The binder covers a helical surface of a DUF2203 family protein from Planctomycetota, where small and nonpolar side chains lie among charged ones. It is an 81-residue minibinder that meets this surface with its first two helices. All structures and effects here are computed, and none comes from a binding measurement.

Target sequence: MAASKSALAKKYYTAAEANATLPLVRSIVRDITELAADLRERQDRLSRLRPKQRTVMSDAHHEELAQALADFERDQERLVDYERELKKLGVELKDYFTGLIDFPCLMDGREVYLCWRYGEPEVAYWHELHAGFQGRQKLKPALSKK

Starting binder, the initial parent sequence: MSFEEILSDLEELFENFKDDENMFYLVMSHLVRVLRKYFKNASPELRERARKLLERFASHPFGKKYVDSEEYQFVHDFVNR

Structure prediction before any mutation:
């Protein structure tokens, strides 16, 4: 009973593999960023509409609130499913709202991240594992083609 | 990103990954989810393009395992109504 299987194998991307995969990643990330923003806005509205313990509400209002909370919870599960799809690709989501993605990469045998943010036309940056977005550097043309 | 652009991306992904079984499956799973979301409101031209793309994936050797899934079967019936 392997603990196992594909779940233990870490995928490392070259820049060429990341860019070949990018059409899939950006489609998923677009859905993530749209849903995350929508859920944040709905959460804010719901928190303003929920009565305090002593407020009396009509039956119709109770049903509307209950439906809105159920829809919210269902859509939170959709967001989790999107994250799971990214995990199956072996990429790491770092920010739901900006759509920041790190691709694990081996550069000269050393672990780094290829870095992409939603809206950028290609995977063109990298950074050290601990440096994050703020420390990213442009890939050299030879490396971006590999 | 419009539905047309998403379909173009998925067509590219087919070509990029037609020889990679694991990636093909992930792309096909994504196509099924995209169709569930966007197909109903698409133009007739885009709907036909989407049906053809789904058939390309389903007829491919790597796609045959996925065609038995409930997710695929629902979408197959949905796009052919």
């Amino acid at each position: 009973m392997a603990a196992s299987k594909s779940a233990l194998a870490k995928k490392y991307y070259t820049a060429a593999e990341a860019n070949a995969t990018l059409p899939l990643v950006r489609s998923i990330v677009r859905d993530i960023t749209e849903l995350a923003a929508d859920l944040r806005e709905r959460q804010d509205r719901l928190s303003r509409l929920r009565p305090k313990q002593r407020t009396v509400m009509s039956d119709a209002h109770h049903e509307e609130l209950a439906q809105a909370l159920a829809d919210f919870e269902r859509d939170q599960e959709r967001l989790v499913d999107y994250e799971r799809e990214l995990k199956k690709l072996g990429v790491e989501l770092k920010d739901y709202f900006t759509g920041l993605i790190d691709f694990p990469c081996l550069m000269d045998g050393r672990e780094v991240y290829l870095c992409w943010r939603y809206g950028e036309p290609e995977v063109a940056y990298w950074h050290e594992l601990h440096a994050g977005f703020q420390g990213r550097q442009k890939l050299k043309p030879a490396l971006s083609k590999k | 990103m419009s539905f047309e652009e998403i379909l173009s991306d998925l067509e590219e992904l087919f070509e990029n990954f037609k020889d990679d079984e694991n990636m093909f499956y992930l792309v096909m799973s994504h196509l099924v989810r995209v169709l569930r979301k966007y197909f109903k409101n698409a133009s007739p031209e885009l709907r036909e393009r989407a049906r053809k793309l789904l058939e390309r994936f389903a007829s491919h050797p790597f796609g045959k395992k996925y065609v038995d899934s409930e997710e695929y079967q629902f979408v197959h019936d949905f796009v052919n109504r």

The first design is Asp9→Glu/Arg33→Val. In the binder's first helix, Asp9 rests against target Pro23 and forms a salt bridge with Arg26, while Arg33, in the second helix, lies on target Tyr82. Predicted binding is much weaker. Valine still reaches Tyr82, but the longer glutamate pairs with target Arg30 instead, and binder Asn16 loses its hydrogen bond to the backbone of target Ala20. Either edit could be responsible.

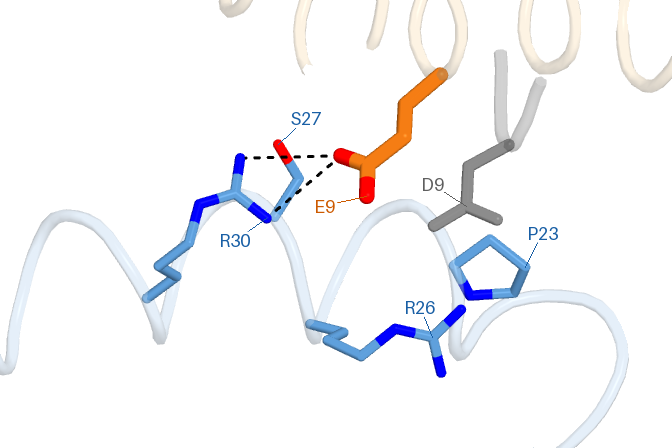
Asp9→Glu near target Pro23, Arg26 and Arg30, with the old side chain gray, the new one orange and the target's residues blue. These views use one predicted model apiece and draw its polar contacts as dashes; the text goes by what most predictions agree on, which may be fewer bonds.

Phe17→Asn replaces a first-helix ring that lies over target Ala20 and Thr21. This is predicted to destabilize the complex greatly. Asparagine makes no lasting contact, and the Asn16 hydrogen bond goes too. Those small target residues probably need a large side chain to cover them.

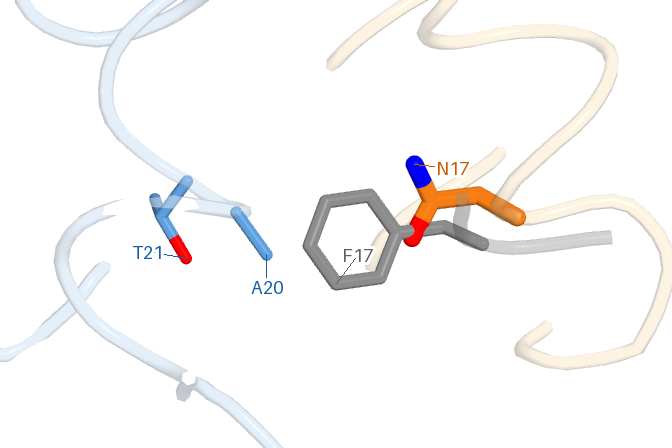
Phe17→Asn beside target Ala20 and Thr21.

Leu13→Ile alters the first-helix residue nestled against target Pro23 and Leu24. By the model, this design is far less likely to bind. Isoleucine keeps both partners, though the Asn16 hydrogen bond disappears. Branching next to the backbone may fit poorly here or make the helix less favorable.

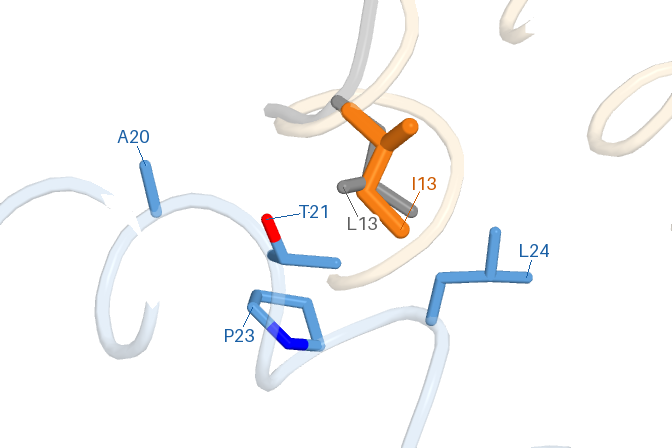
Leu13→Ile beside target Pro23 and Leu24.

Asp9→Met removes the charge from the residue touching target Pro23 and Arg26. Predicted binding is weaker. Methionine stays on Pro23 but cannot form the salt bridge, and the binder's Asn16 hydrogen bond and Phe17 contact with target Thr21 are lost. The pairing with Arg26 may help position this helix.

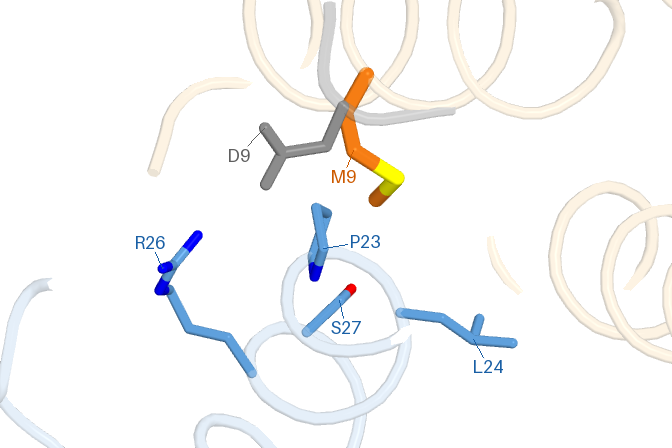
Asp9→Met near target Pro23 and Arg26.

In the second helix, His30→Leu changes a residue that sits against target Leu24, Ser27 and Ile28 and hydrogen-bonds to Ser27. The complex is predicted to be much less stable. Leucine still meets Leu24 and Ser27 but no longer reaches Ile28. It also cannot hydrogen-bond, which likely leaves the serine hydroxyl covered without a partner.

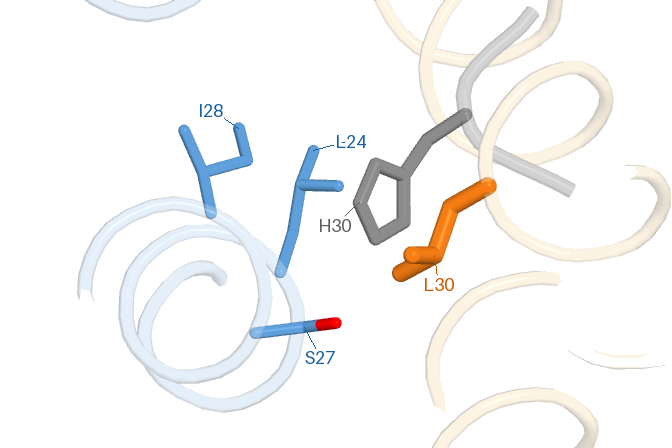
His30→Leu among target Leu24, Ser27 and Ile28.

Phe17→Leu/Leu26→Met edits both helices: Phe17 covers target Ala20 and Thr21, and Leu26 leans on target Lys88 and Leu89. The model makes binding far less likely. It finds no reliable placement for the binder, so the new contacts are unknown and the two edits cannot be separated.

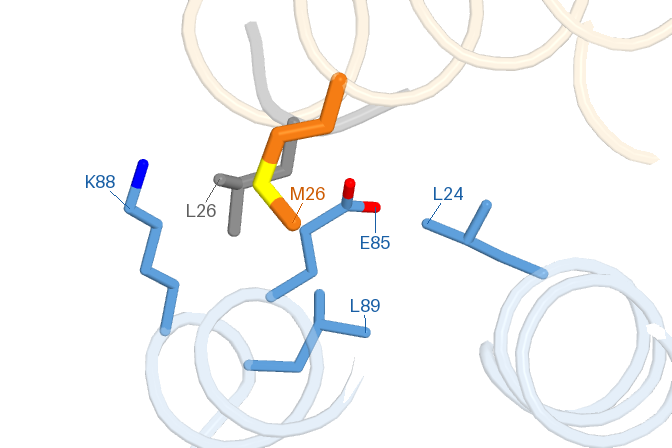
Leu26→Met near target Lys88 and Leu89.

Leu10→His changes a first-helix residue with no consistent target contact. Predicted binding is stronger, and this design becomes the parent sequence. The histidine only grazes target Ser27. A polar ring might suit that neighborhood, but so light a contact does not explain the gain.

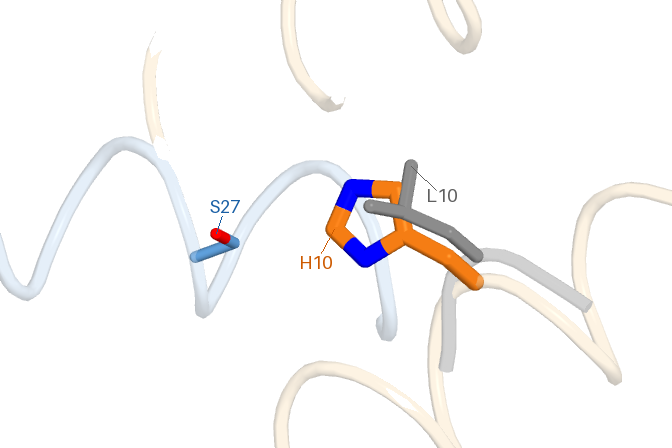
Leu10→His near target Ser27.

With His10 carried forward, the next design is Ile6→Thr/Asp9→Met. Ile6, in the first helix, brushes target Arg30, and Asp9 has its contacts with target Pro23 and Arg26. The pair is predicted to destabilize the complex severely. Threonine has no regular contact, methionine lies on Pro23 and Ser27 without a salt bridge, and binder His30 loses its packing on target Ser27 and Ile28. Asp9→Met was already unfavorable alone, though in a different parent, so threonine's share is uncertain.

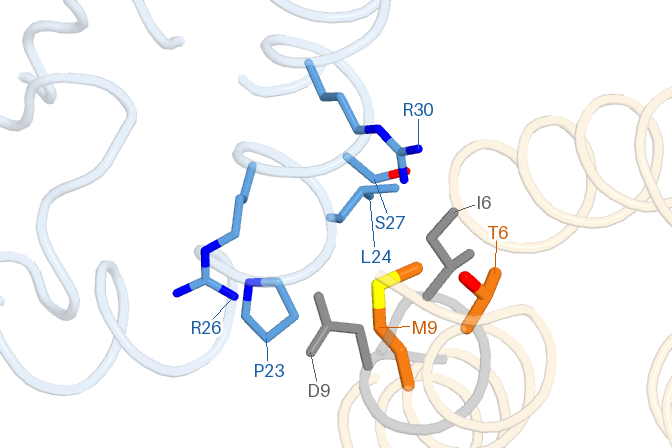
Ile6→Thr/Asp9→Met near target Pro23, Arg26, Ser27 and Arg30.

Tyr38→Asn shortens a second-helix residue that hydrogen-bonds to target Arg30. Predicted binding is essentially unchanged, and the parent sequence stays. Asparagine does not keep hold of the target, which suggests that this hydrogen bond contributes little, as is common where water can compete.

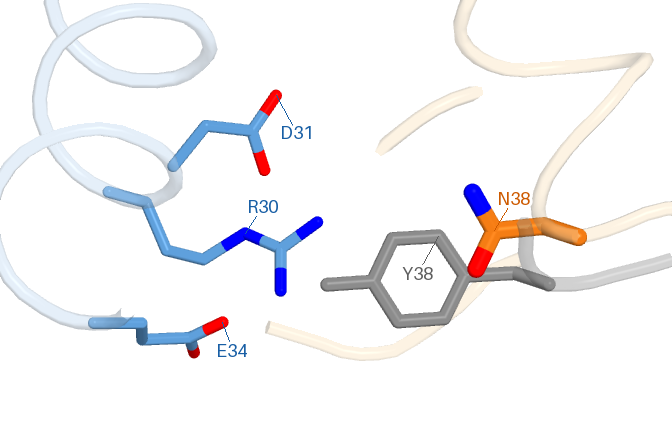
Tyr38→Asn near target Arg30, Asp31 and Glu34.

Val34→Tyr enlarges a second-helix residue in light contact with target Ser27 and Asp31. By the model, the design is less likely to bind. Tyrosine rests on Asp31 and hydrogen-bonds to it and to the Ser27 backbone. However, binder Arg33 and Lys37 lose their salt bridges to Asp31, and Arg33 leaves target Tyr82. The ring seems to displace more useful interactions than it adds.

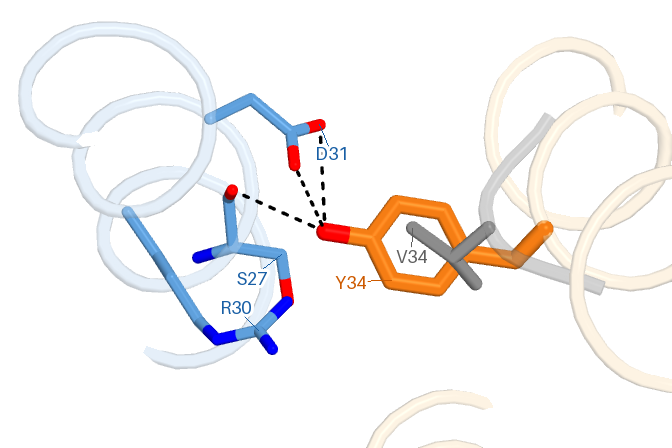
Val34→Tyr near target Ser27 and Asp31.

Leu13→Val shrinks the side chain that meets target Pro23 and Leu24. Predicted binding is far weaker. Valine reaches only Pro23, which binder Glu12 now touches as well. Like isoleucine, it branches close to the backbone, and it is apparently too short for Leu24.

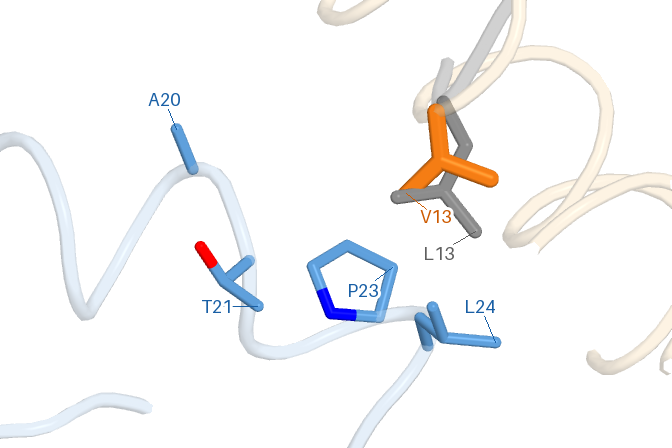
Leu13→Val beside target Pro23 and Leu24.

Leu13→Ala/Val34→Ala trims both that leucine on target Pro23 and Leu24 and the valine skimming target Ser27 and Asp31. This is predicted to destabilize the complex. Ala13 only just meets Pro23, and Ala34 grazes target Arg30. Binder Phe17 shifts from target Ala20 to Leu24, and His30 loses its hold on Ser27, suggesting that the interface resettles around the gaps. The loss is smaller than with valine at position 13, so size alone cannot be the explanation, and the second edit complicates the comparison.

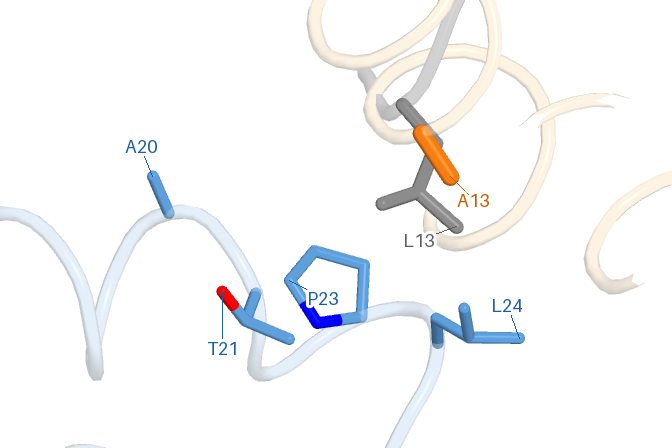
Leu13→Ala beside target Pro23 and Leu24.

Phe17→Leu/Leu26→Ile changes the ring over target Ala20 and Thr21 along with a leucine that, in this parent sequence, rests on target Lys88. The predicted complex is much less stable. Ile26 touches both Lys88 and Leu89, whereas Leu17 has no persistent contact. Losing the ring is a plausible cause, although Ile26 is not tested alone.

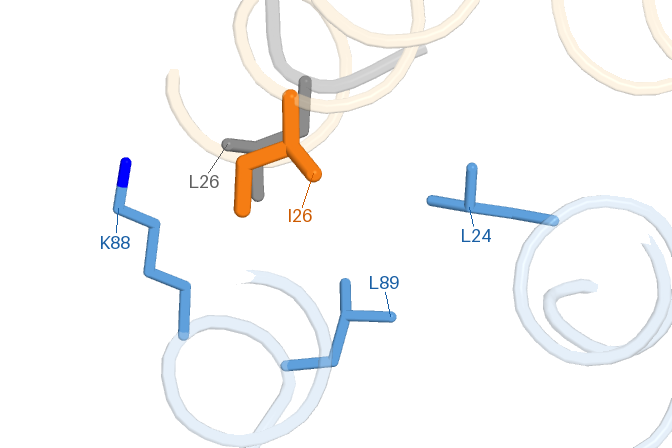
Leu26→Ile near target Lys88 and Leu89.

Leu13→Phe puts an aromatic ring where leucine meets target Pro23 and Leu24. Binding becomes far less likely, by the model, which cannot settle on a trustworthy arrangement of the complex. The ring may be too bulky, but there are no reliable contacts to confirm that.

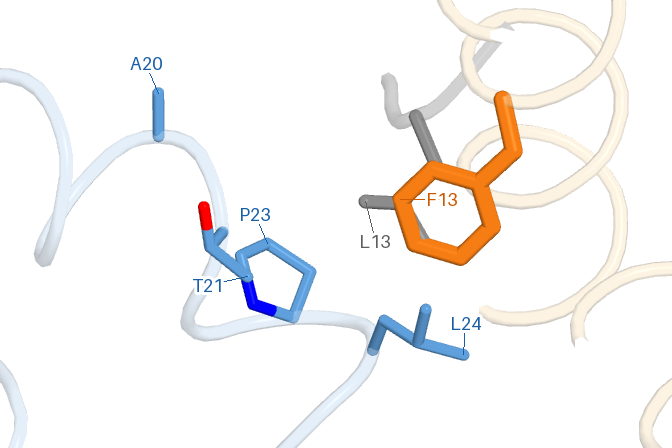
Leu13→Phe beside target Pro23 and Leu24.

Phe17→Thr swaps the ring on target Ala20 and Thr21 for a small polar side chain. Predicted binding is much weaker. Threonine, like asparagine and leucine, fails to stay in contact. Since these differ in polarity, the shared problem is probably the loss of phenylalanine's reach and broad face.

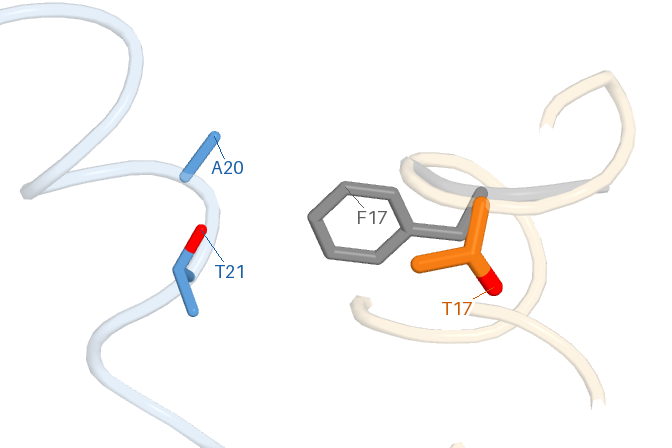
Phe17→Thr beside target Ala20 and Thr21.

The next design is Ile6→Val/His30→Asn. Ile6 brushes target Arg30, while His30 sits against target Leu24, Ser27 and Ile28 and, in this parent, hydrogen-bonds to Ser27 and Glu85. The edits are predicted to stabilize the complex, and both join His10 in the new parent sequence. Val6 still just reaches Arg30. Asn30 keeps the Leu24 contact and the Ser27 hydrogen bond, giving up the rest, and binder Leu26 leaves target Lys88. Set against the leucine result, this suggests that position 30 needs a hydrogen-bonding group more than bulk. Neither edit can be credited alone, and the contacts do not account for the gain.

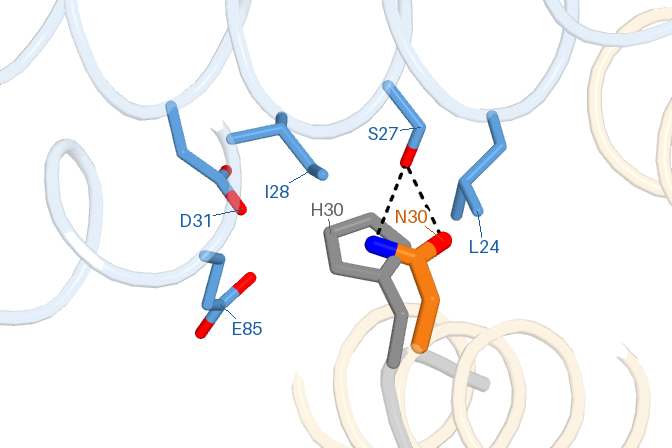
His30→Asn among target Leu24, Ser27, Ile28 and Glu85.

Val6→Met lengthens the side chain that skims target Arg30. Predicted binding stays about the same, so valine is kept. Methionine makes fuller contact with Arg30, but packing against a flexible arginine seems to add little.

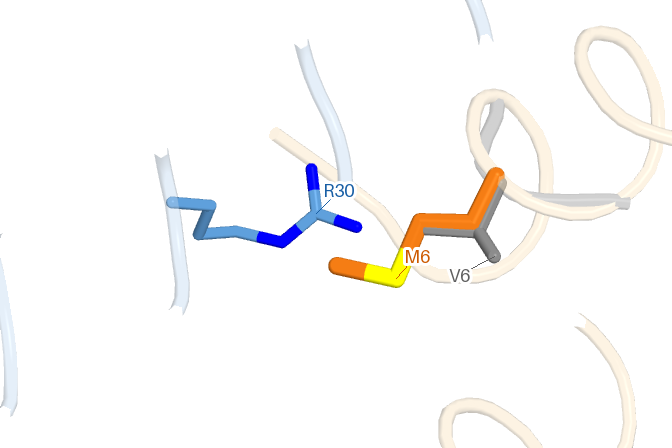
Val6→Met beside target Arg30.

The best design overall carries Ile6→Val/Leu10→His/His30→Asn. Its predicted binding is much stronger than that of the starting binder, and the model is confident in its interface.

Final binder: MSFEEVLSDHEELFENFKDDENMFYLVMSNLVRVLRKYFKNASPELRERARKLLERFASHPFGKKYVDSEEYQFVHDFVNR

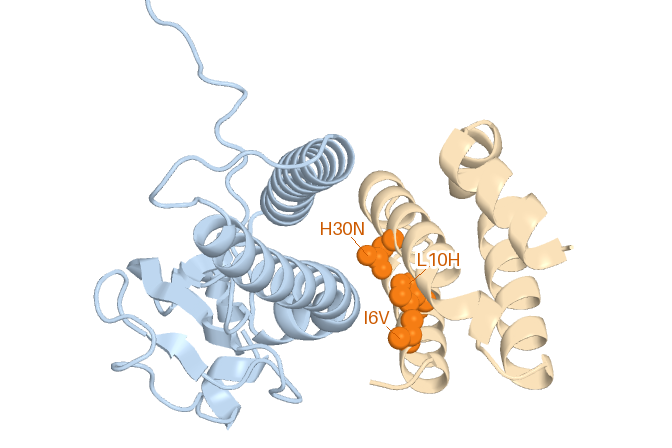
The whole final complex, with the target pale blue, the binder pale orange and the side chains that differ from the start as orange spheres.

For this target, the predictions favor a first helix with leucine at position 13 against target Pro23 and Leu24, phenylalanine at 17 over Ala20 and Thr21, and aspartate at 9 paired with Arg26. Every design that replaces one of these fares worse. Binder Asn16 adds a hydrogen bond to the target backbone, and histidine is preferred to leucine at 10, for unclear reasons.

On the second helix, the predictions favor a polar residue at 30 that hydrogen-bonds to target Ser27, with asparagine in the best design. Positive side chains at 33 and 37 pair with target Asp31, and also with Glu85 and Glu34 respectively, while binder Met23 rests on target Leu89. Position 38 tolerates asparagine, and position 6 takes valine or methionine about equally well. By the model, the things to avoid are reshaping Leu13, shrinking Phe17, removing the charge at 9, putting leucine at 30, and crowding the Asp31 salt bridges with a large ring at 34.